Engineer: The target is an arsenate reductase from Flavobacteriaceae, with this sequence: MIVIYQHPKCKAAKKCVKILETDFKQNQEVTYEGLDVTEEDLKRIIKILDCKPIDLIKLGHTIWKTLLRFIDFSDDELIKVMLHYPLIIKSPIVINGNKAVIGRPPELIKHII

The starting antibody Fv is: VH: EVQLQESGPSLVKPSQTLSLTCSVTGDSISSRVWSWIRKFPGNKLEYMGYIDEEDTTNYHPSLKSRISITRDTSKNQYYLQLNSVTTEDTATYYCARNSKAYWGQGTSVTVSS VL: DIVLTQSPATLSVTPGDSVSLSCRASQSVPFLLHWYQQKSHESPRLLIKYTDTRVSGIPSRFSGSGSGTDFTLSINSVETEDFGMYFCQQLGSPHATFGGGTKLEIK

Backbone model:
Amino acid sequence: MIVIYQHPKCKAAKKCVKILETDFKQNQEVTYEGLDVTEEDLKRIIKILDCKPIDLIKLGHTIWKTLLRFIDFSDDELIKVMLHYPLIIKSPIVINGNKAVIGRPPELIKHII
Amino acid sequence: EVQLQESGPSLVKPSQTLSLTCSVTGDSISSRVWSWIRKFPGNKLEYMGYIDEEDTTNYHPSLKSRISITRDTSKNQYYLQLNSVTTEDTATYYCARNSKAYWGQGTSVTVSS
Amino acid sequence: DIVLTQSPATLSVTPGDSVSLSCRASQSVPFLLHWYQQKSHESPRLLIKYTDTRVSGIPSRFSGSGSGTDFTLSINSVETEDFGMYFCQQLGSPHATFGGGTKLEIK
Repeated sequence: MIVIYQHPKCKAAKKCVKILETDFKQNQEVTYEGLDVTEEDLKRIIKILDCKPIDLIKLGHTIWKTLLRFIDFSDDELIKVMLHYPLIIKSPIVINGNKAVIGRPPELIKHII
Repeated sequence: EVQLQESGPSLVKPSQTLSLTCSVTGDSISSRVWSWIRKFPGNKLEYMGYIDEEDTTNYHPSLKSRISITRDTSKNQYYLQLNSVTTEDTATYYCARNSKAYWGQGTSVTVSS
Repeated sequence: DIVLTQSPATLSVTPGDSVSLSCRASQSVPFLLHWYQQKSHESPRLLIKYTDTRVSGIPSRFSGSGSGTDFTLSINSVETEDFGMYFCQQLGSPHATFGGGTKLEIK
């Protein structure tokens, strides 16, 4: 089962699905979730991605650039920031079992199939 | 451990410029955000402004015409200038690293004839 | 600017009492709110960061709660060393602001 975490109307997520359907002949069920996730889910996603919380943040987002970047957050605090400001989370995040990737660019999903 | 220490005059005459120095040890001021805060008689705290790693400053609107925050990264110091002081500027002045609990000990400044 | 209104302005208690200090924001700050203690002639001391996270070394009798615009600092069984000023600070806007403070004093 493939789970795609995304913001509404995410173009990159649509491209990920198209690549799964046409280029890799993927027939697994695809489930879509929002990025307004629980703390437990976000920690699980970060663990599967094997990344730092900062790697999930859209550093170009207005909320980050004008406000949040000026605050010294620990990794655990960045997780709480993402729970309160989910719009700053990079989209999409594609999970296939124990493998995950941030689908930007969408072609990166080939590493988790 | 990060330590901050304020220095400067304890007495300034009305209409003069108040100049304070914050000396920082245990961290480099070339990164992060560095602030000035003051505490008035009567226990009111005012966030005066900050300077960031790119010398971008942000000042409380009530002080905008009179305040200047600058830094010297080679000395690991940052500075407060407050022009045209009045007795209402009498306060204890603190330097602080933004978002964390690193405050200087404070320096008491009296504005009096 | 986001205005923080602390109430009550003064809270008189006997050691051993449990108390709650209120901080209300004029606009949402989701969770970016800190609580400080300041005793006479000392620098402010950070007690609670980000609404509810106790800073290392702060006694467990201190706790924070709230969200959005309404925040509370709770002190279970006030001790004599707890008397002093308490301030909230918001970081939910580019111009961080402080509340007017609550003075915790012995009855």

Where is the site?

Analyst: It spans the target's helical residues T66 to F70, E77, K80, V81 and H84, and loop residues I71, D72, F73 and Y85. Antibody residues carry H: or L: for heavy or light chain, numbered sequentially along each, while target residues have no prefix. Every structure and verdict here comes from computation, with nothing measured.

Engineer: What does L:L32D do in CDR-L1?

Analyst: Predicted affinity falls sharply. The leucine lies against F73 and Y85, whereas with aspartate the model cannot place the antibody reliably. A short, charged side chain probably pays heavily for giving up water beside these aromatic rings.

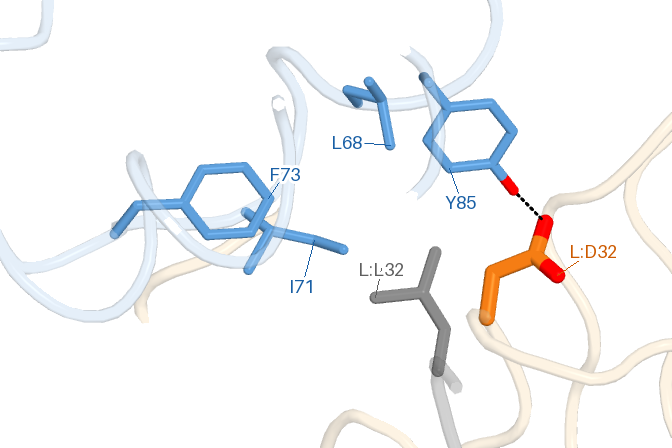
L:L32D is shown near L68, I71, F73 and Y85, with the old side chain gray, the new one orange and target residues blue. Each close-up shows one of several predicted models, with close polar atoms joined by dashes; some don't hold up in repeat predictions, and the text doesn't count them.

Engineer: And H:R32G, in CDR-H1?

Analyst: The variant is predicted to bind more weakly. The arginine rests against D72 and forms a salt bridge with it, while glycine keeps no lasting contact. Losing that charge pair is the likely cost, though glycine may also loosen the loop.

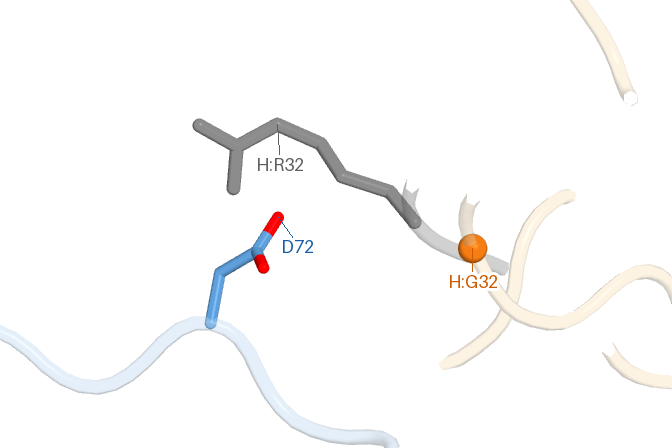
H:R32G is shown with the target's D72.

Engineer: What about H:K100G, in CDR-H3?

Analyst: The score is about level with the incumbent's. The lysine's contact with D72 disappears, and H:R32 stops packing there too. Close packing on this aspartate seems to matter less than pairing with its charge.

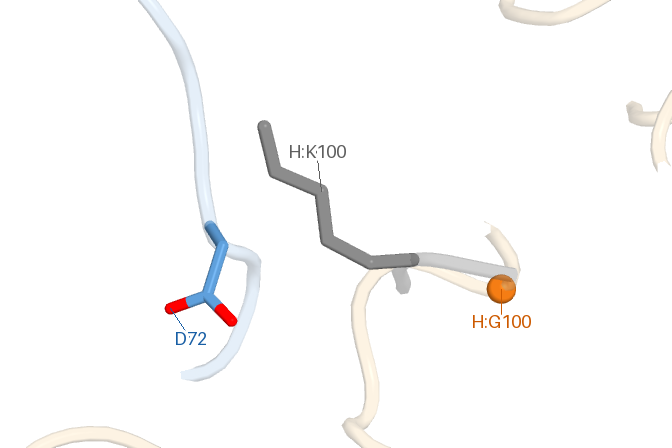
H:K100G appears beside the target's D72.

Engineer: How does H:S99K fare, in the same loop?

Analyst: Predicted affinity hardly moves. Serine only grazes I71 and D72, while the longer lysine settles against I71. Elsewhere L:D52 gains a salt bridge with K80 and H:R32 loses its packing on D72. The added contacts bring no net advantage, so the starting design remains the incumbent.

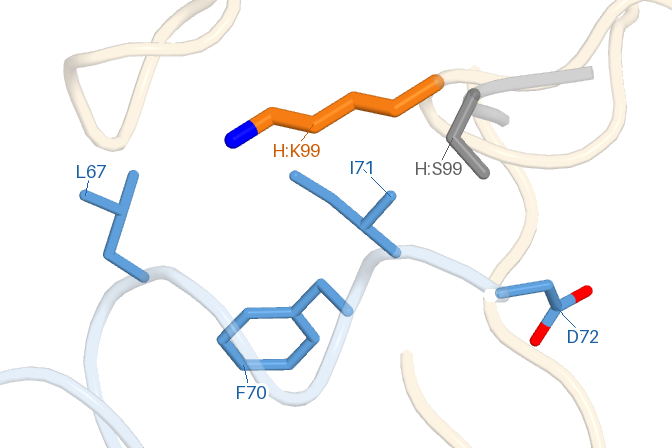
H:S99K is drawn with L67, F70, I71 and D72 of the target.

Engineer: What happens with L:K49E, in the framework?

Analyst: The modelled interaction gets much weaker. The lysine forms a salt bridge with E77, and with glutamate no dependable binding arrangement emerges. Reversing the charge presumably turns attraction into repulsion, a reminder that framework residues can belong to the interface.

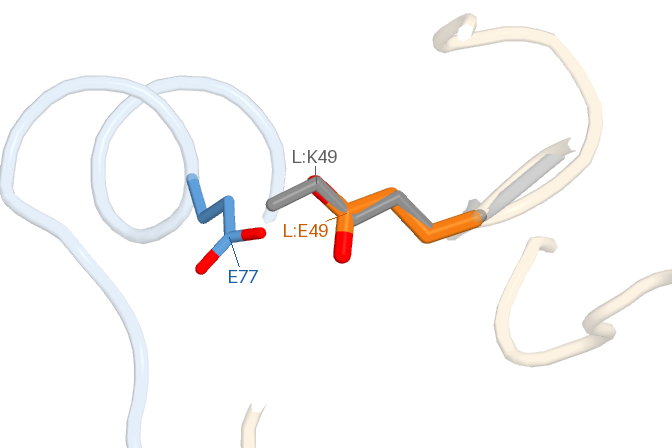
L:K49E is shown with the target's E77.

Engineer: And L:L91Y, in CDR-L3?

Analyst: This variant is far less likely to bind, by the model. Leucine meets I71 in an aliphatic contact, but the tyrosine variant has no trustworthy placement. A larger, rigid ring may not fit the space available.

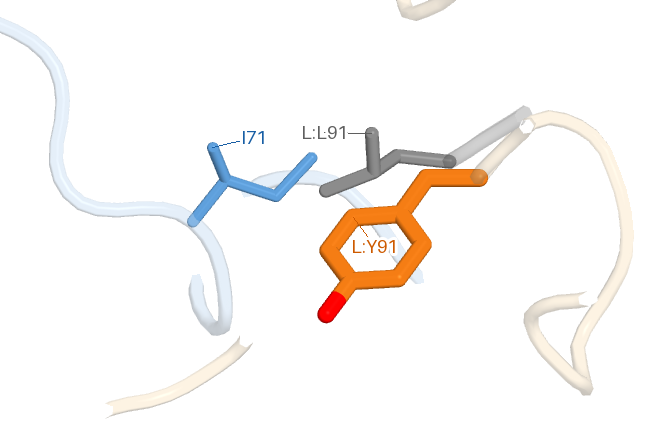
L:L91Y is shown by I71, with the variant overlaid on the earlier design's pose.

Engineer: What does L:L32I give?

Analyst: It is far inferior by the score. Leucine's packing on F73 and Y85 gives way to a complex the model is unsure of. Isoleucine is equally large and nonpolar but branches closer to the backbone. Taken with the aspartate result, this suggests the position depends on shape as well as hydrophobicity.

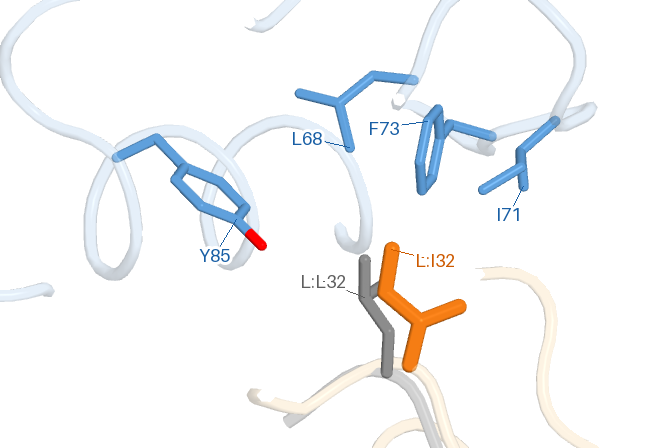
L:L32I sits among the target's L68, I71, F73 and Y85.

Engineer: How about H:V33T, in CDR-H1?

Analyst: The modelled interaction is essentially unchanged, and the incumbent stays. Valine packs against F70, which threonine only brushes, and the bridge from L:D52 to K80 appears. Threonine keeps valine's shape while trading a methyl for a hydroxyl, which may be why it is tolerated.

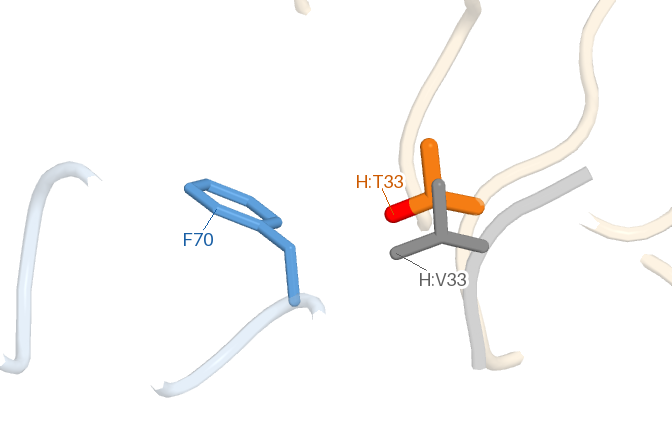
H:V33T is shown against the target's F70.

Engineer: What comes of L:Y50F, in CDR-L2?

Analyst: Predicted affinity rises, and this variant becomes the incumbent. Both rings contact I71, F73 and E77, while H:R32 and H:K100 lose their packing on D72, so the contacts don't explain the gain. One possibility is that tyrosine's hydroxyl is costly to bury in this largely nonpolar spot.

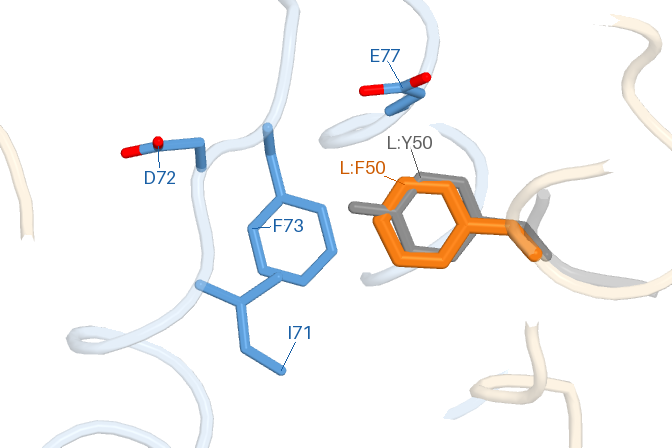
L:Y50F is drawn with I71, D72, F73 and E77 of the target.

Engineer: With L:F50 in place, what does H:V33T do?

Analyst: It scores about the same as the incumbent and is not kept. Valine's packing on F70 again fades to a light touch, apparently at little cost.

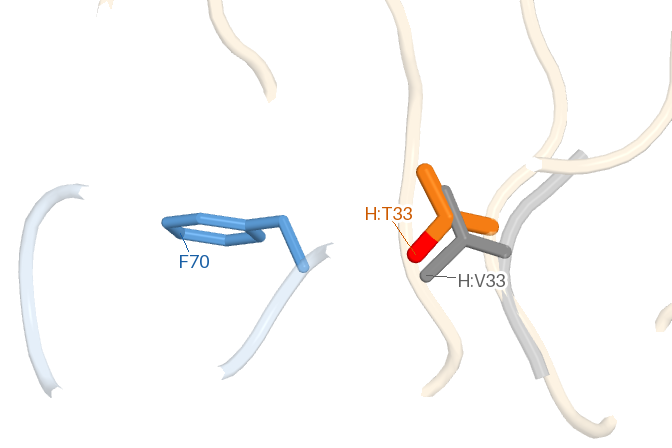
H:V33T appears next to the target's F70.

Engineer: And H:Y50R, in CDR-H2?

Analyst: The variant is predicted to bind more tightly and takes over as incumbent. Arginine lies against F70, as tyrosine does, and packing is gained between H:D52 and F70 and between H:K100 and D72. Arginine can offer an aromatic ring a cation–π interaction, so that or the firmer surrounding contacts could account for the gain.

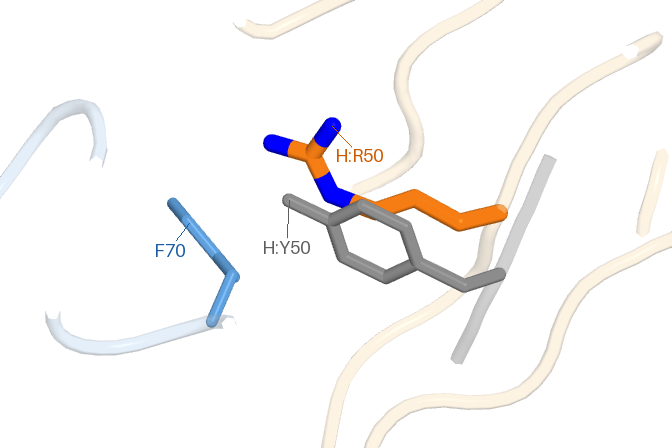
H:Y50R is shown with the target's F70.

Engineer: What about L:P30K, in CDR-L1?

Analyst: The modelled interaction gets stronger, so this substitution is carried forward alongside L:Y50F and H:Y50R. Proline in the incumbent packs on H84 and Y85. Lysine keeps both contacts and adds a hydrogen bond to the backbone of H84. That bond is a plausible source of the gain, since proline has no donor to offer.

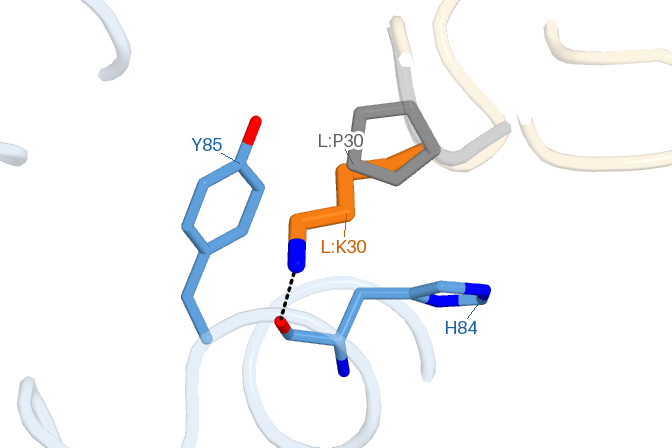
L:P30K is shown beside the target's H84 and Y85.

Engineer: How does L:L32S do on that background?

Analyst: Predicted affinity falls steeply. Serine holds no steady contact where leucine meets F73 and Y85, and a salt bridge from H:E53 to R69 is lost as well. With aspartate and isoleucine also faring badly, leucine's particular nonpolar shape seems to be what fills this space.

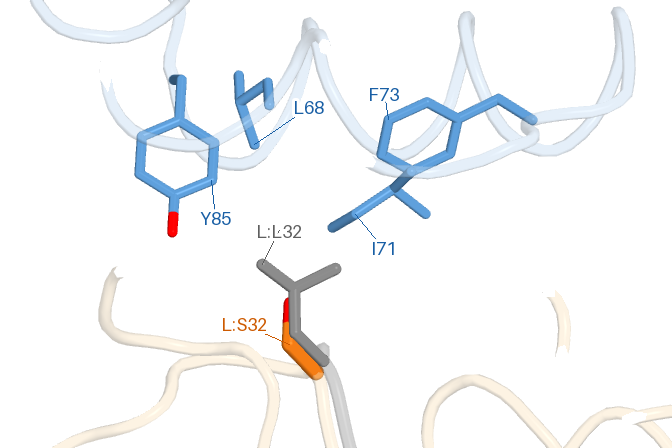
L:L32S is drawn with L68, I71, F73 and Y85 of the target.

Engineer: And H:T56E, in CDR-H2?

Analyst: The variant is about as likely to bind as the incumbent, by the model, and is not adopted. Threonine makes no stable contact, and glutamate only just reaches R69. The charges are complementary, but so glancing an approach probably adds little.

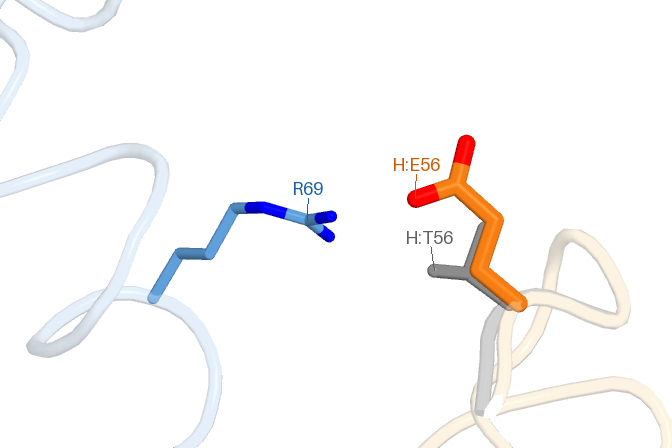
H:T56E is shown near the target's R69.

Engineer: What does H:V33T do alongside H:R50 and L:K30?

Analyst: Predicted affinity again holds about steady, so valine stays. Threonine once more only skims F70, which suggests that snug packing from this position is dispensable.

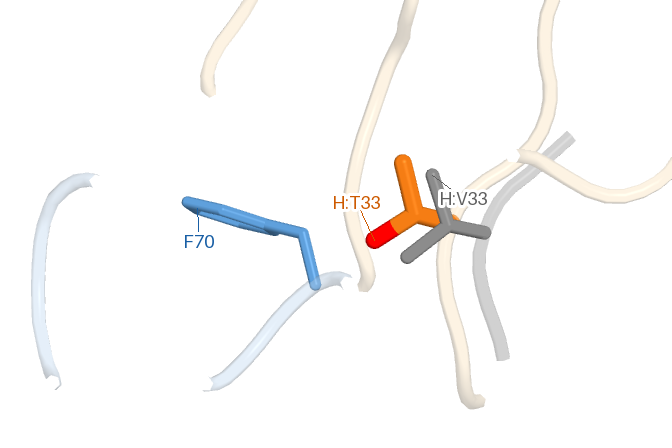
H:V33T is drawn with the target's F70.

Engineer: Which design is best overall?

Analyst: The one combining L:Y50F, H:Y50R and L:P30K. It is far superior to the start by the score, and its interface is predicted with confidence. Its sequence is: VH: EVQLQESGPSLVKPSQTLSLTCSVTGDSISSRVWSWIRKFPGNKLEYMGRIDEEDTTNYHPSLKSRISITRDTSKNQYYLQLNSVTTEDTATYYCARNSKAYWGQGTSVTVSS VL: DIVLTQSPATLSVTPGDSVSLSCRASQSVKFLLHWYQQKSHESPRLLIKFTDTRVSGIPSRFSGSGSGTDFTLSINSVETEDFGMYFCQQLGSPHATFGGGTKLEIK

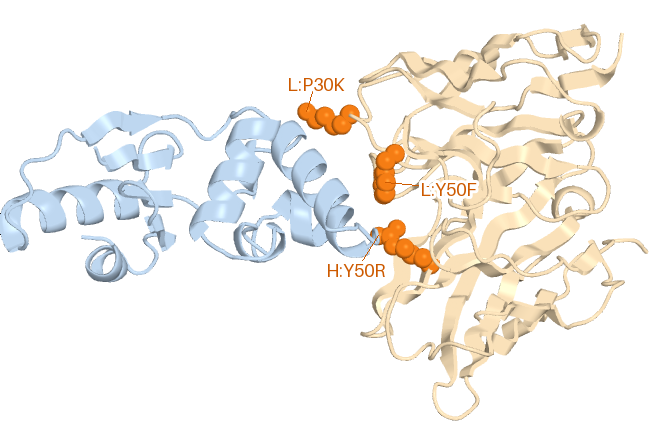
The whole final complex is shown with the target pale blue, the binder pale orange and side chains that differ from the start as orange spheres.

Engineer: So what does this target want from a binder?

Analyst: The predictions favor closely fitted nonpolar side chains over I71, F73 and Y85: leucine at L:32 and L:91, and phenylalanine in preference to tyrosine at L:50. Around that patch they favor positive charges, with L:K49 facing E77 and H:R32 facing D72. They also prefer arginine at H:50 against F70, and lysine at L:30, where it hydrogen-bonds to the backbone of H84.

The final model has further contacts whose importance no substitution tests. L:F31 covers K80, V81 and H84, H:D52 and H:E53 pair with R69, L:D52 pairs with K80, and H:N98 bonds to the backbone of F70. The substitutions tried at H:33, H:56, H:99 and H:100 make little difference.

What the predictions disfavor is a small polar, acidic or differently branched residue at L:32, a bulky ring at L:91, an acid opposite E77, and removing the H:R32 side chain.